The starting design was a 92-residue helical minibinder set against a DUF4440 domain-containing protein from Spirosoma.

Target sequence: MKTDVILDQDEVAIQQIFSQLATAWNTGDAVAFGQCLTKDCDYVTFTGQHIKGRQENQQIHHDLFNSWALKGSILHAGSEPPTIAFLSDAIALIHSTGTIQLRFQKKPPIDRLSIQTTVLIKTGDGWKVRAFHNCRVQKPGLFQRLLMAFKSK

Starting design: MSLEDYLDRFLNKFLDAFPDDFDEESRQELKDFFEELIEDAEDDPDNFEKFVKLIGKFLFALAFVGVLTGEEVDGLSDFFLDIIRERRRRRR

A model of the two together, with the target as the first chain:
């Protein structure tokens, strides 16, 4: 029963990378965040900004984790488990969801769900994120929810 | 419209983007933070530049992680620009 429970070492290692990214975010540890990335990682933000490489990613995340806006924020995994597709023995394509709870929010903002496409590669140091692309999930009725969320008067 | 009125509109517009209620303490903490920055900026031109940069960094951080949409950033930025223009008129 190796593959189905505990014996797919690559699947476990990939899940550990996502756990390490979340822990790095939740403890504000930009160095640990950067260590999950390859040196040449391609990271695309919600605004389409292309951050090139581990070092730039680490510096930006350091600044974010120390910003008034995002200090103490919590990265929550979505309710659905990530999907993992092995494109080869050394390349995996992952889709996952999550949301950011700001320190002054009472609960995770489920209307601000993100979905990520992540490419991991197996290096000599284990699995690392080679590419990351963030996107906002827009559900039917999002426009109606925005209208209700804004005070029109 | 006063700078305090712009701050209240900015904060209300920001908070309305999140349908979950903030508790009163958290709302007051956010308001106090921005009010302190505005008061400091009134006393020193270099502090006003710092205030502008802090608001820009605030919006950038939230857009970076997807907390704000592009449309929300544009709307908040327009109010922010109005605050800057209002301050310059009052300061000569």
């Amino acid at each position: 029963m190796k593959t189905d429970v505990i014996l797919d070492q690559d699947e476990v290692a990939i899940q550990q990378i996502f756990s390490q990214l979340a822990t790095a975010w939740n403890t504000g540890d930009a160095v640990a965040f950067g260590q999950c990335l390859t040196k040449d990682c391609d990271y695309v933000t919600f605004t389409g900004q292309h951050i090139k490489g581990r070092q730039e990613n680490q510096q930006i995340h350091h600044d974010l984790f120390n910003s008034w806006a995002l200090k103490g924020s919590i990265l929550h995994a979505g309710s659905e488990p990530p999907t993992i597709a092995f494109l080869s023995d050394a390349i995996a394509l992952i889709h996952s969801t999550g949301t950011i709870q700001l320190r002054f929010q009472k609960k995770p903002p489920i209307d601000r769900l993100s979905i990520q496409t992540t490419v991991l590669i197996k290096t000599g140091d284990g699995w690392k994120v080679r590419a990351f692309h963030n996107c906002r999930v827009q559900k039917p009725g999002l426009f109606q929810r925005l209208l209700m969320a804004f005070k029109s008067k | 419209m006063s700078l305090e009125d712009y701050l209240d509109r900015f904060l209300n517009k920001f908070l309305d983007a999140f349908p979950d209620d903030f508790d009163e303490e958290s709302r007051q903490e956010l308001k106090d933070f921005f009010e302190e920055l505005i008061e400091d900026a009134e006393d020193d031109p270099d502090n006003f530049e710092k205030f502008v940069k802090l608001i820009g960094k605030f919006l950038f951080a939230l857009a970076f992680v997807g907390v704000l949409t592009g449309e929300e950033v544009d709307g908040l930025s327009d109010f922010f620009l109005d605050i800057i223009r209002e301050r310059r008129r009052r300061r000569r």

The binder's helix 3 laid F64 against the target's T45, I51, I60, H61 and L64, and V65 against its W25 and L70. Helices 2 and 3 flanked the target's W68, while the loop after helix 1 reached its F104 and Q105. The target's R112 met backbone hydrogen bonds and a salt bridge from E72 on helix 4. All structures and effects on binding here were computed, not measured.

## Variant 1: D21T + L30M

For D21T + L30M, the prediction was tighter binding to the target. In the loop after helix 1, D21 had only grazed the target's K106. T21 hydrogen-bonded to the target's Q105, paired backbones with K106 and packed against K107 and P109, plausibly because threonine offers both a hydroxyl and a methyl. On helix 2, M30 traded leucine's contact with the target's W68 for one with F104. Both edits were kept.

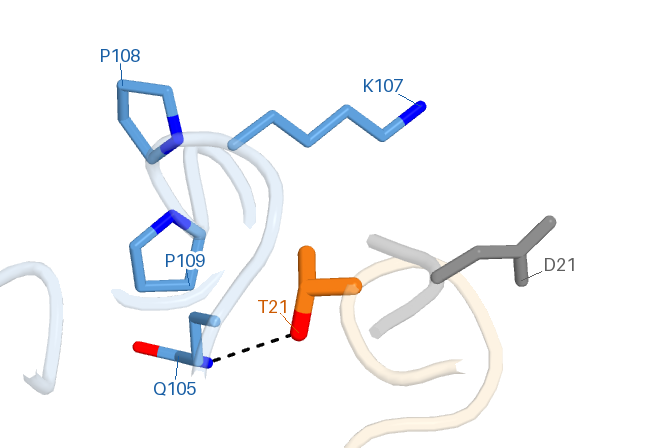
D21T beside the target's Q105, K107 and P109, with the old side chain gray, the new one orange and target residues blue. Dashes in these pictures mark polar contacts in a single prediction; the discussion ignores those that don't recur across predictions.

## Variant 2: A17L + V67L + G75H

Against the target, A17L + V67L + G75H was predicted to outperform the running best. In the loop after helix 3, the longer L67 added packing against the target's L102 and R112 to valine's contact with I100. That seems the likeliest contribution, since L17 on helix 1 merely retained a backbone hydrogen bond to R112, and position 75 on helix 4 still had no steady contact. All three edits were carried forward.

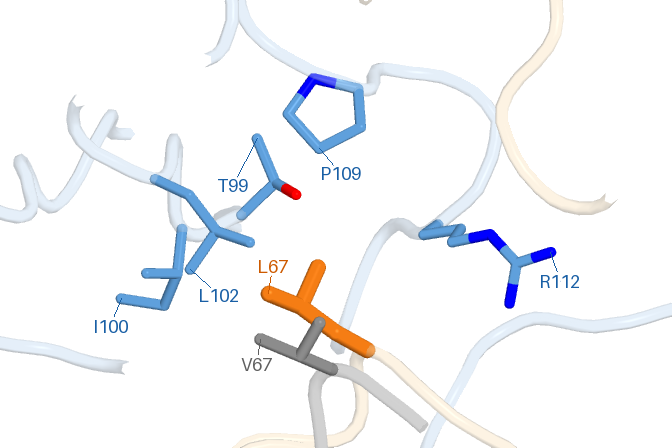
V67L among the target's I100, L102, P109 and R112.

## Variant 3: L17F + L54K + L68A

Between the running best and L17F + L54K + L68A, the better predicted binder was the running best. F17 kept the backbone bond to the target's R112, and loop position 68 remained marginal. On helix 3, K54 gave up leucine's light touch on the target's W68. The binder's T21 also lost its hydrogen bond to the target's Q105 and some packing, so part of the cost may have been indirect.

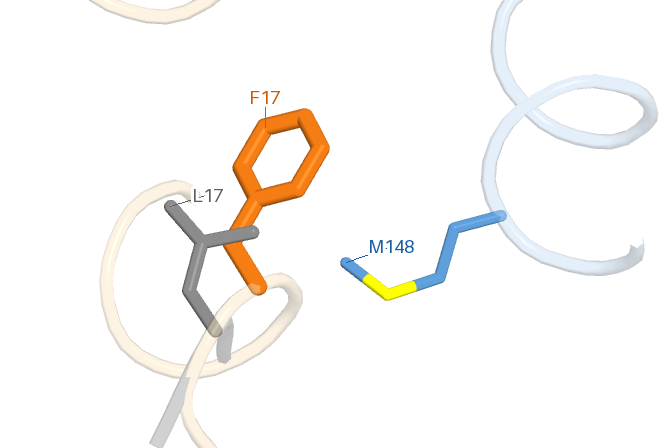
L17F with the target's M148, the old binder overlaid on the new pose.

## Variant 4: L17I + G66E

Binding was computed to weaken with L17I + G66E. I17 preserved the bond to the target's R112. Just past helix 3, G66 had hardly met the target, whereas E66 packed against its F46, S114 and N134 and hydrogen-bonded to the backbone of C135 and R136. These gains do not explain the decline; perhaps burying a carboxylate or losing glycine's backbone freedom outweighed them.

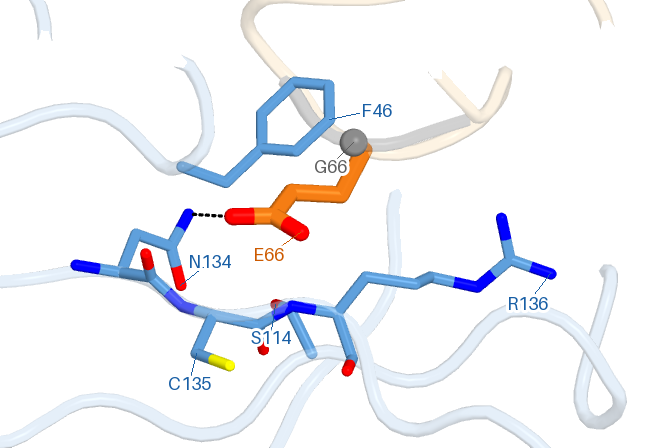
G66E with the target's F46, S114, N134, C135 and R136.

## Variant 5: L17K + L62Y

The L17K + L62Y variant was predicted to perform far worse than the running best. K17 again held the backbone bond. On helix 3, Y62 extended leucine's contact with the target's L102 to A69 and L70, while the binder's E72 lost a salt bridge to the target's R136. A bulky ring with a polar tip may fit this nonpolar patch badly, though the lysine could share the blame.

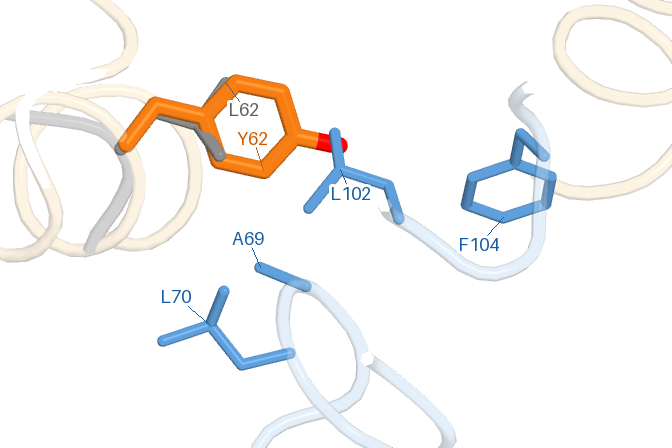
L62Y near the target's A69, L70, L102 and F104.

## Variant 6: F22T + E72Q

Of the running best and F22T + E72Q, the running best was the better predicted binder by far. Loop residue F22 had packed against the target's F104 and Q105, which the small threonine scarcely reached. On helix 4, neutral Q72 gave up glutamate's salt bridges to the target's R112 and R136. Either loss could have mattered.

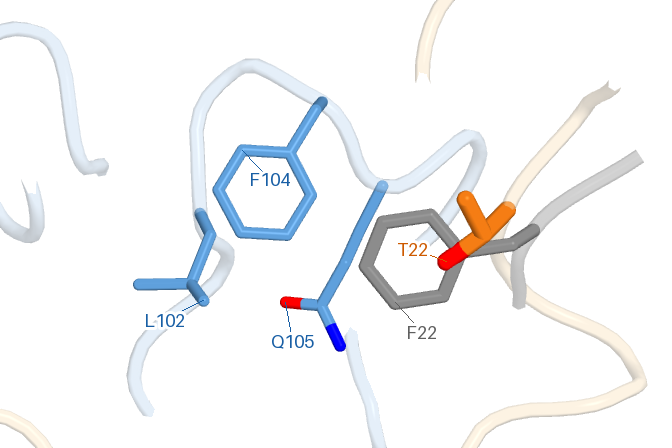
F22T beside the target's L102, F104 and Q105.

## Variant 7: F18H + E29I + D74S

For F18H + E29I + D74S, the computation gave weaker binding. Loop residue F18 had rested against the target's R112, an arginine well suited to an aromatic partner, and the more polar histidine largely lost that contact. I29 on helix 2 gained packing against the target's F104, while position 74 on helix 4 stayed out of contact. The binder's D20 also came near the target's like-charged D111, another possible cost.

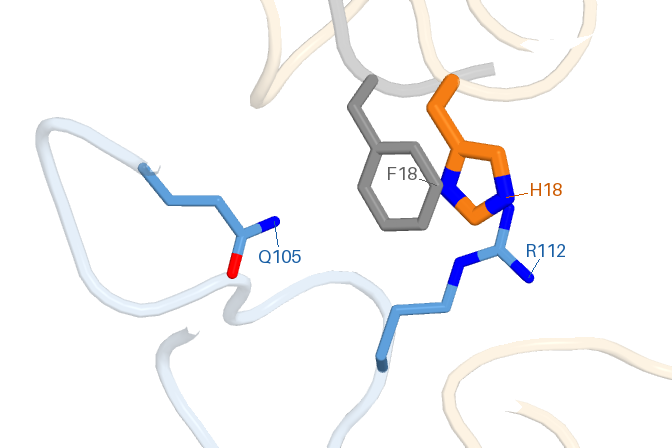
F18H next to the target's Q105 and R112.

## Variant 8: F33W + F60Y + A63G

With F33W + F60Y + A63G, the design was expected to perform better than the running best. On helix 2, the larger W33 reached beyond the target's W68 to K71, R103 and F104. On helix 3, Y60 turned glancing contacts with the target's Q49 and L64 into packing and hydrogen-bonded to Q49, as its added hydroxyl allows. Position 63 stayed peripheral near the target's F46. Either aromatic could account for the gain, and all three edits were kept.

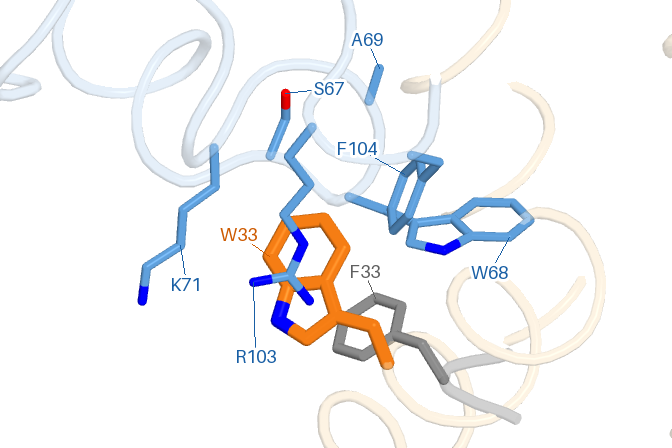
F33W with the target's W68, K71, R103 and F104, the old binder overlaid on the new pose.

## Variant 9: T21S + F58I + F64S

Comparing T21S + F58I + F64S with the running best, the prediction strongly favored the running best. S21 retained threonine's hydrogen bonds but lost packing against the target's K107, and I58 on helix 3 still met its W68 and A69. The main change was further along that helix: F64 had filled a pocket lined by the target's Y43, T45, I51, I60, H61 and L64, whereas serine made only a backbone bond to F46. Emptying that pocket was probably the major cost.

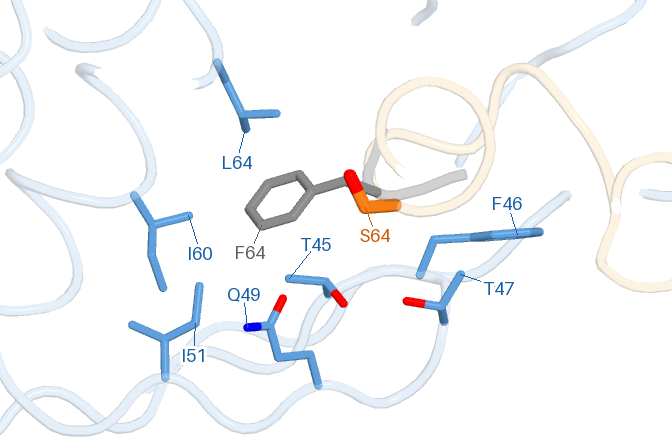
F64S among the target's T45, F46, I51, I60 and L64.

## Variant 10: F22H + E72Q

Computed binding for F22H + E72Q was much weaker. Despite having a ring, H22 held none of phenylalanine's contacts with the target's F104 and Q105, and Q72 again forfeited the salt bridge to its R112. Because both substitutions at 22 came with E72Q, the two positions could not be weighed separately.

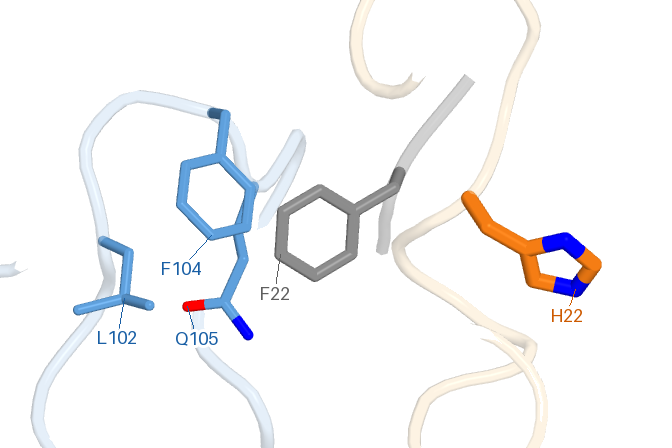
F22H near the target's L102, F104 and Q105.

## Variant 11: W33Y + F34A

Against the target, W33Y + F34A was modelled as doing better than the running best. Both helix 2 residues shrank without losing partners: Y33 still met the target's W68, K71, R103 and F104, and A34 still met W68. The binder's L11 and M30 now packed against W68 too, and its E29 against F104. Less bulk may have let the helices settle around the target's tryptophan. Both edits were carried forward.

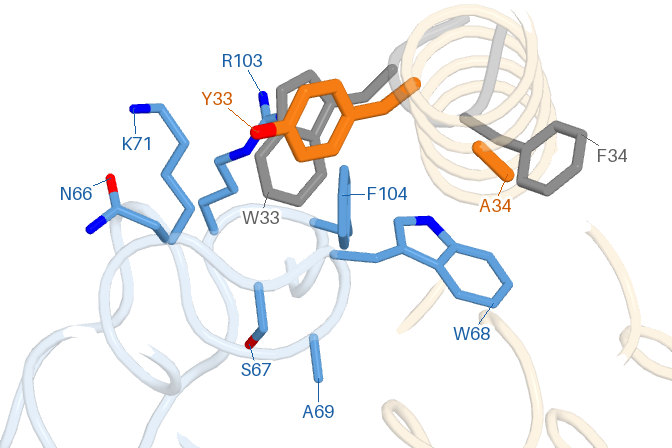
W33Y and F34A with the target's W68, K71, R103 and F104.

## Variant 12: K13F + G66A

Of the pair, the running best and K13F + G66A, the running best was by far the stronger predicted binder. The variant could not be placed reliably on the target, leaving no new contacts to read. K13 on helix 1 had made no steady contact, and G66 had only brushed the target's F46 and R136. Glycine may permit a turn out of helix 3 that both alanine and glutamate strain.

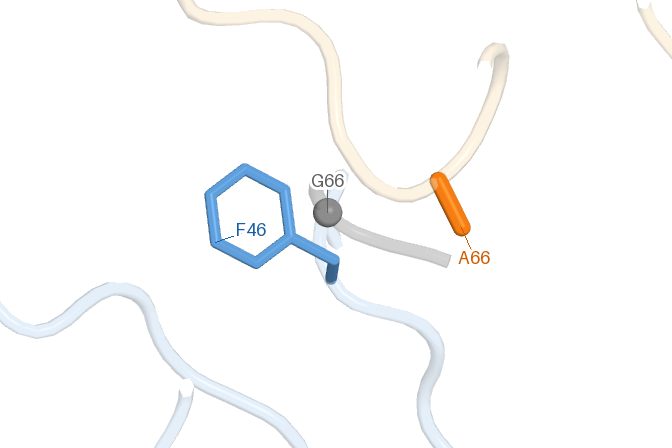
G66A beside the target's F46, with the variant placed on the earlier design's pose.

## Variant 13: D20G + E29I

For D20G + E29I, weaker binding was predicted. Loop position 20 stayed at the fringe of the target's K107, and I29 packed against its F104 as glutamate already had. The binder's T21 and L67 both lost contact with the target's P109. Glycine may have loosened the loop, though E29I had now appeared in two unfavorable variants.

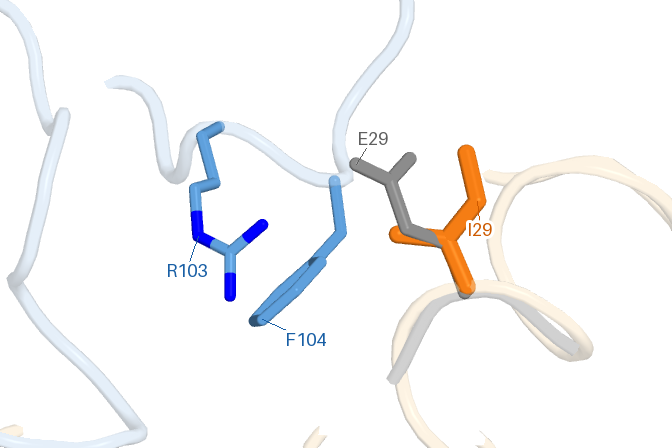
E29I by the target's R103 and F104.

## Variant 14: V52R + T69D

The V52R + T69D variant was computed to perform on par with the running best. Position 52 on helix 3 had no steady target contact before or after. In the following loop, D69 packed against the target's F46, which threonine had only skimmed, but formed no salt bridge with its R136. Neither edit was kept.

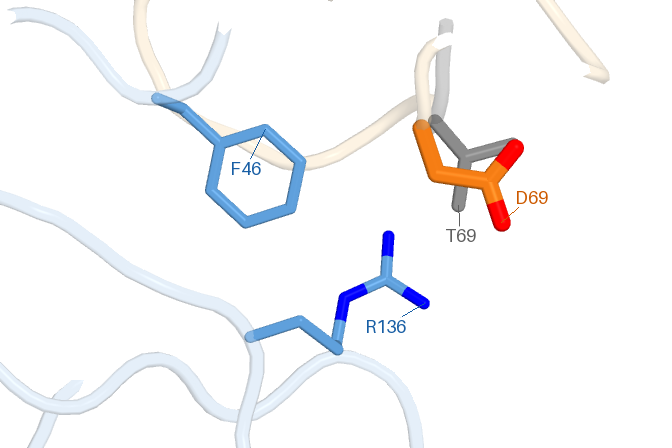
T69D with the target's F46 and R136.

## Variant 15: N12D + G66A + T69D

Between N12D + G66A + T69D and the running best, the running best came out far ahead in predicted binding. No dependable pose emerged for the variant. N12 on helix 1 had lain outside the interface, and T69D had just appeared without net harm, so suspicion fell again on replacing G66.

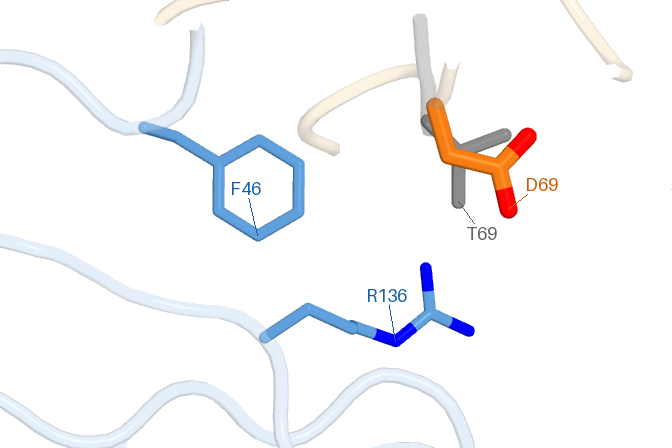
T69D near the target's F46 and R136, with the variant placed on the earlier design's pose.

## Variant 16: M30L + G66A

Binding computed for M30L + G66A was far weaker. M30 had packed against the target's W68 and F104 and made a backbone hydrogen bond to W68, but the variant's pose was too uncertain to show what leucine did. Leucine had been compatible with the starting complex, making G66A, shared by all three unplaceable variants, the likely cause.

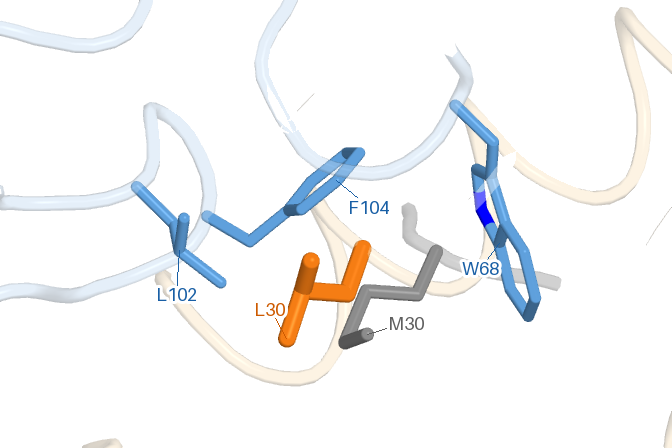
M30L with the target's W68, L102 and F104, the variant placed on the earlier design's pose.

## Variant 17: T21D + A34F

Against the target, T21D + A34F was expected to fall short of the running best. Both edits restored starting residues. D21 kept the hydrogen bonds to the target's Q105 and K106, but lost threonine's packing and sat close to its negative D111. F34 touched the target's W68 as alanine had, while the binder's M30 stopped packing there. Repulsion and crowding are both plausible explanations.

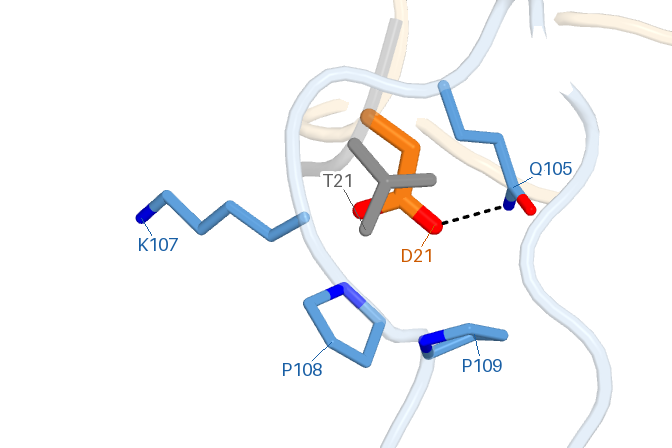
T21D beside the target's Q105, K107, P108 and P109.

## Variant 18: L37M + F58W + E72Q

Of the running best and L37M + F58W + E72Q, the predicted better binder was the running best, by a wide margin. On helix 2, M37 slipped from leucine's packing against the target's W68, and the larger W58 found no partners beyond W68 and A69. Q72 again lost the salt bridge to the target's R112. With F22 intact this time, the result strengthened the case for E72's charge, without isolating it.

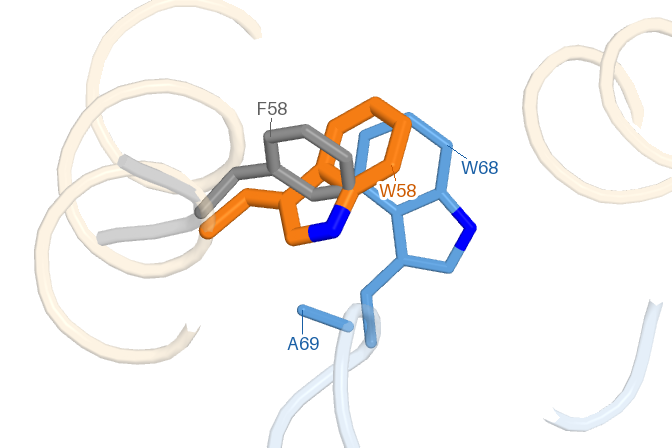
F58W against the target's W68 and A69.

## The best design and what the target wants

The overall best was variant 11, carrying A17L + D21T + L30M + F33Y + F34A + F60Y + A63G + V67L + G75H. Its modelled interface was confident, and its predicted binding was far better than the start's.

Final design: MSLEDYLDRFLNKFLDLFPDTFDEESRQEMKDYAEELIEDAEDDPDNFEKFVKLIGKFLYALGFVGLLTGEEVDHLSDFFLDIIRERRRRRR

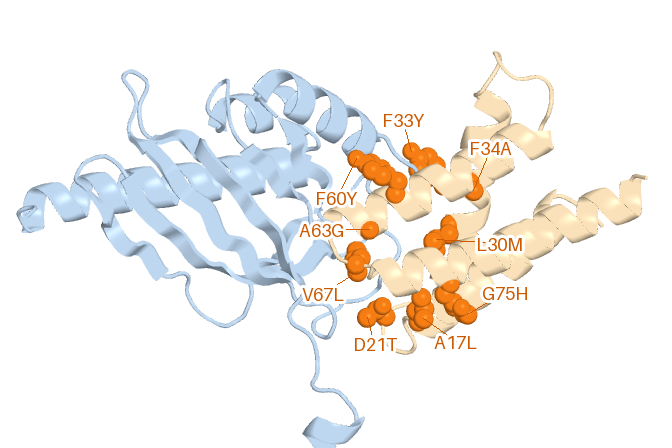
The whole final complex, target in pale blue and binder in pale orange, with side chains that differ from the start as orange spheres.

Since edits always came in groups, the advice for each position is an inference. The predictions favor a large hydrophobic ring at binder position 64, filling the pocket by the target's I51, I60 and L64. They favor aliphatic residues at 62, 65 and 67 along the target's L70, I100 and L102, and tyrosine at 60 for its Q49. Around the target's W68, they favor a snug, uncrowded wrap from the binder's M30, Y33, A34, L37 and F58.

The target's loop from F104 to P109 appears best served by threonine at 21 and phenylalanine at 22, and its R112 by phenylalanine at 18 and a negative charge at 72. Above all, the predictions favor keeping glycine at 66. They argue against polar replacements for the phenylalanines at 18, 22 and 64, extra bulk at 34, 58 or 62, and an acid at 21 near the target's D111.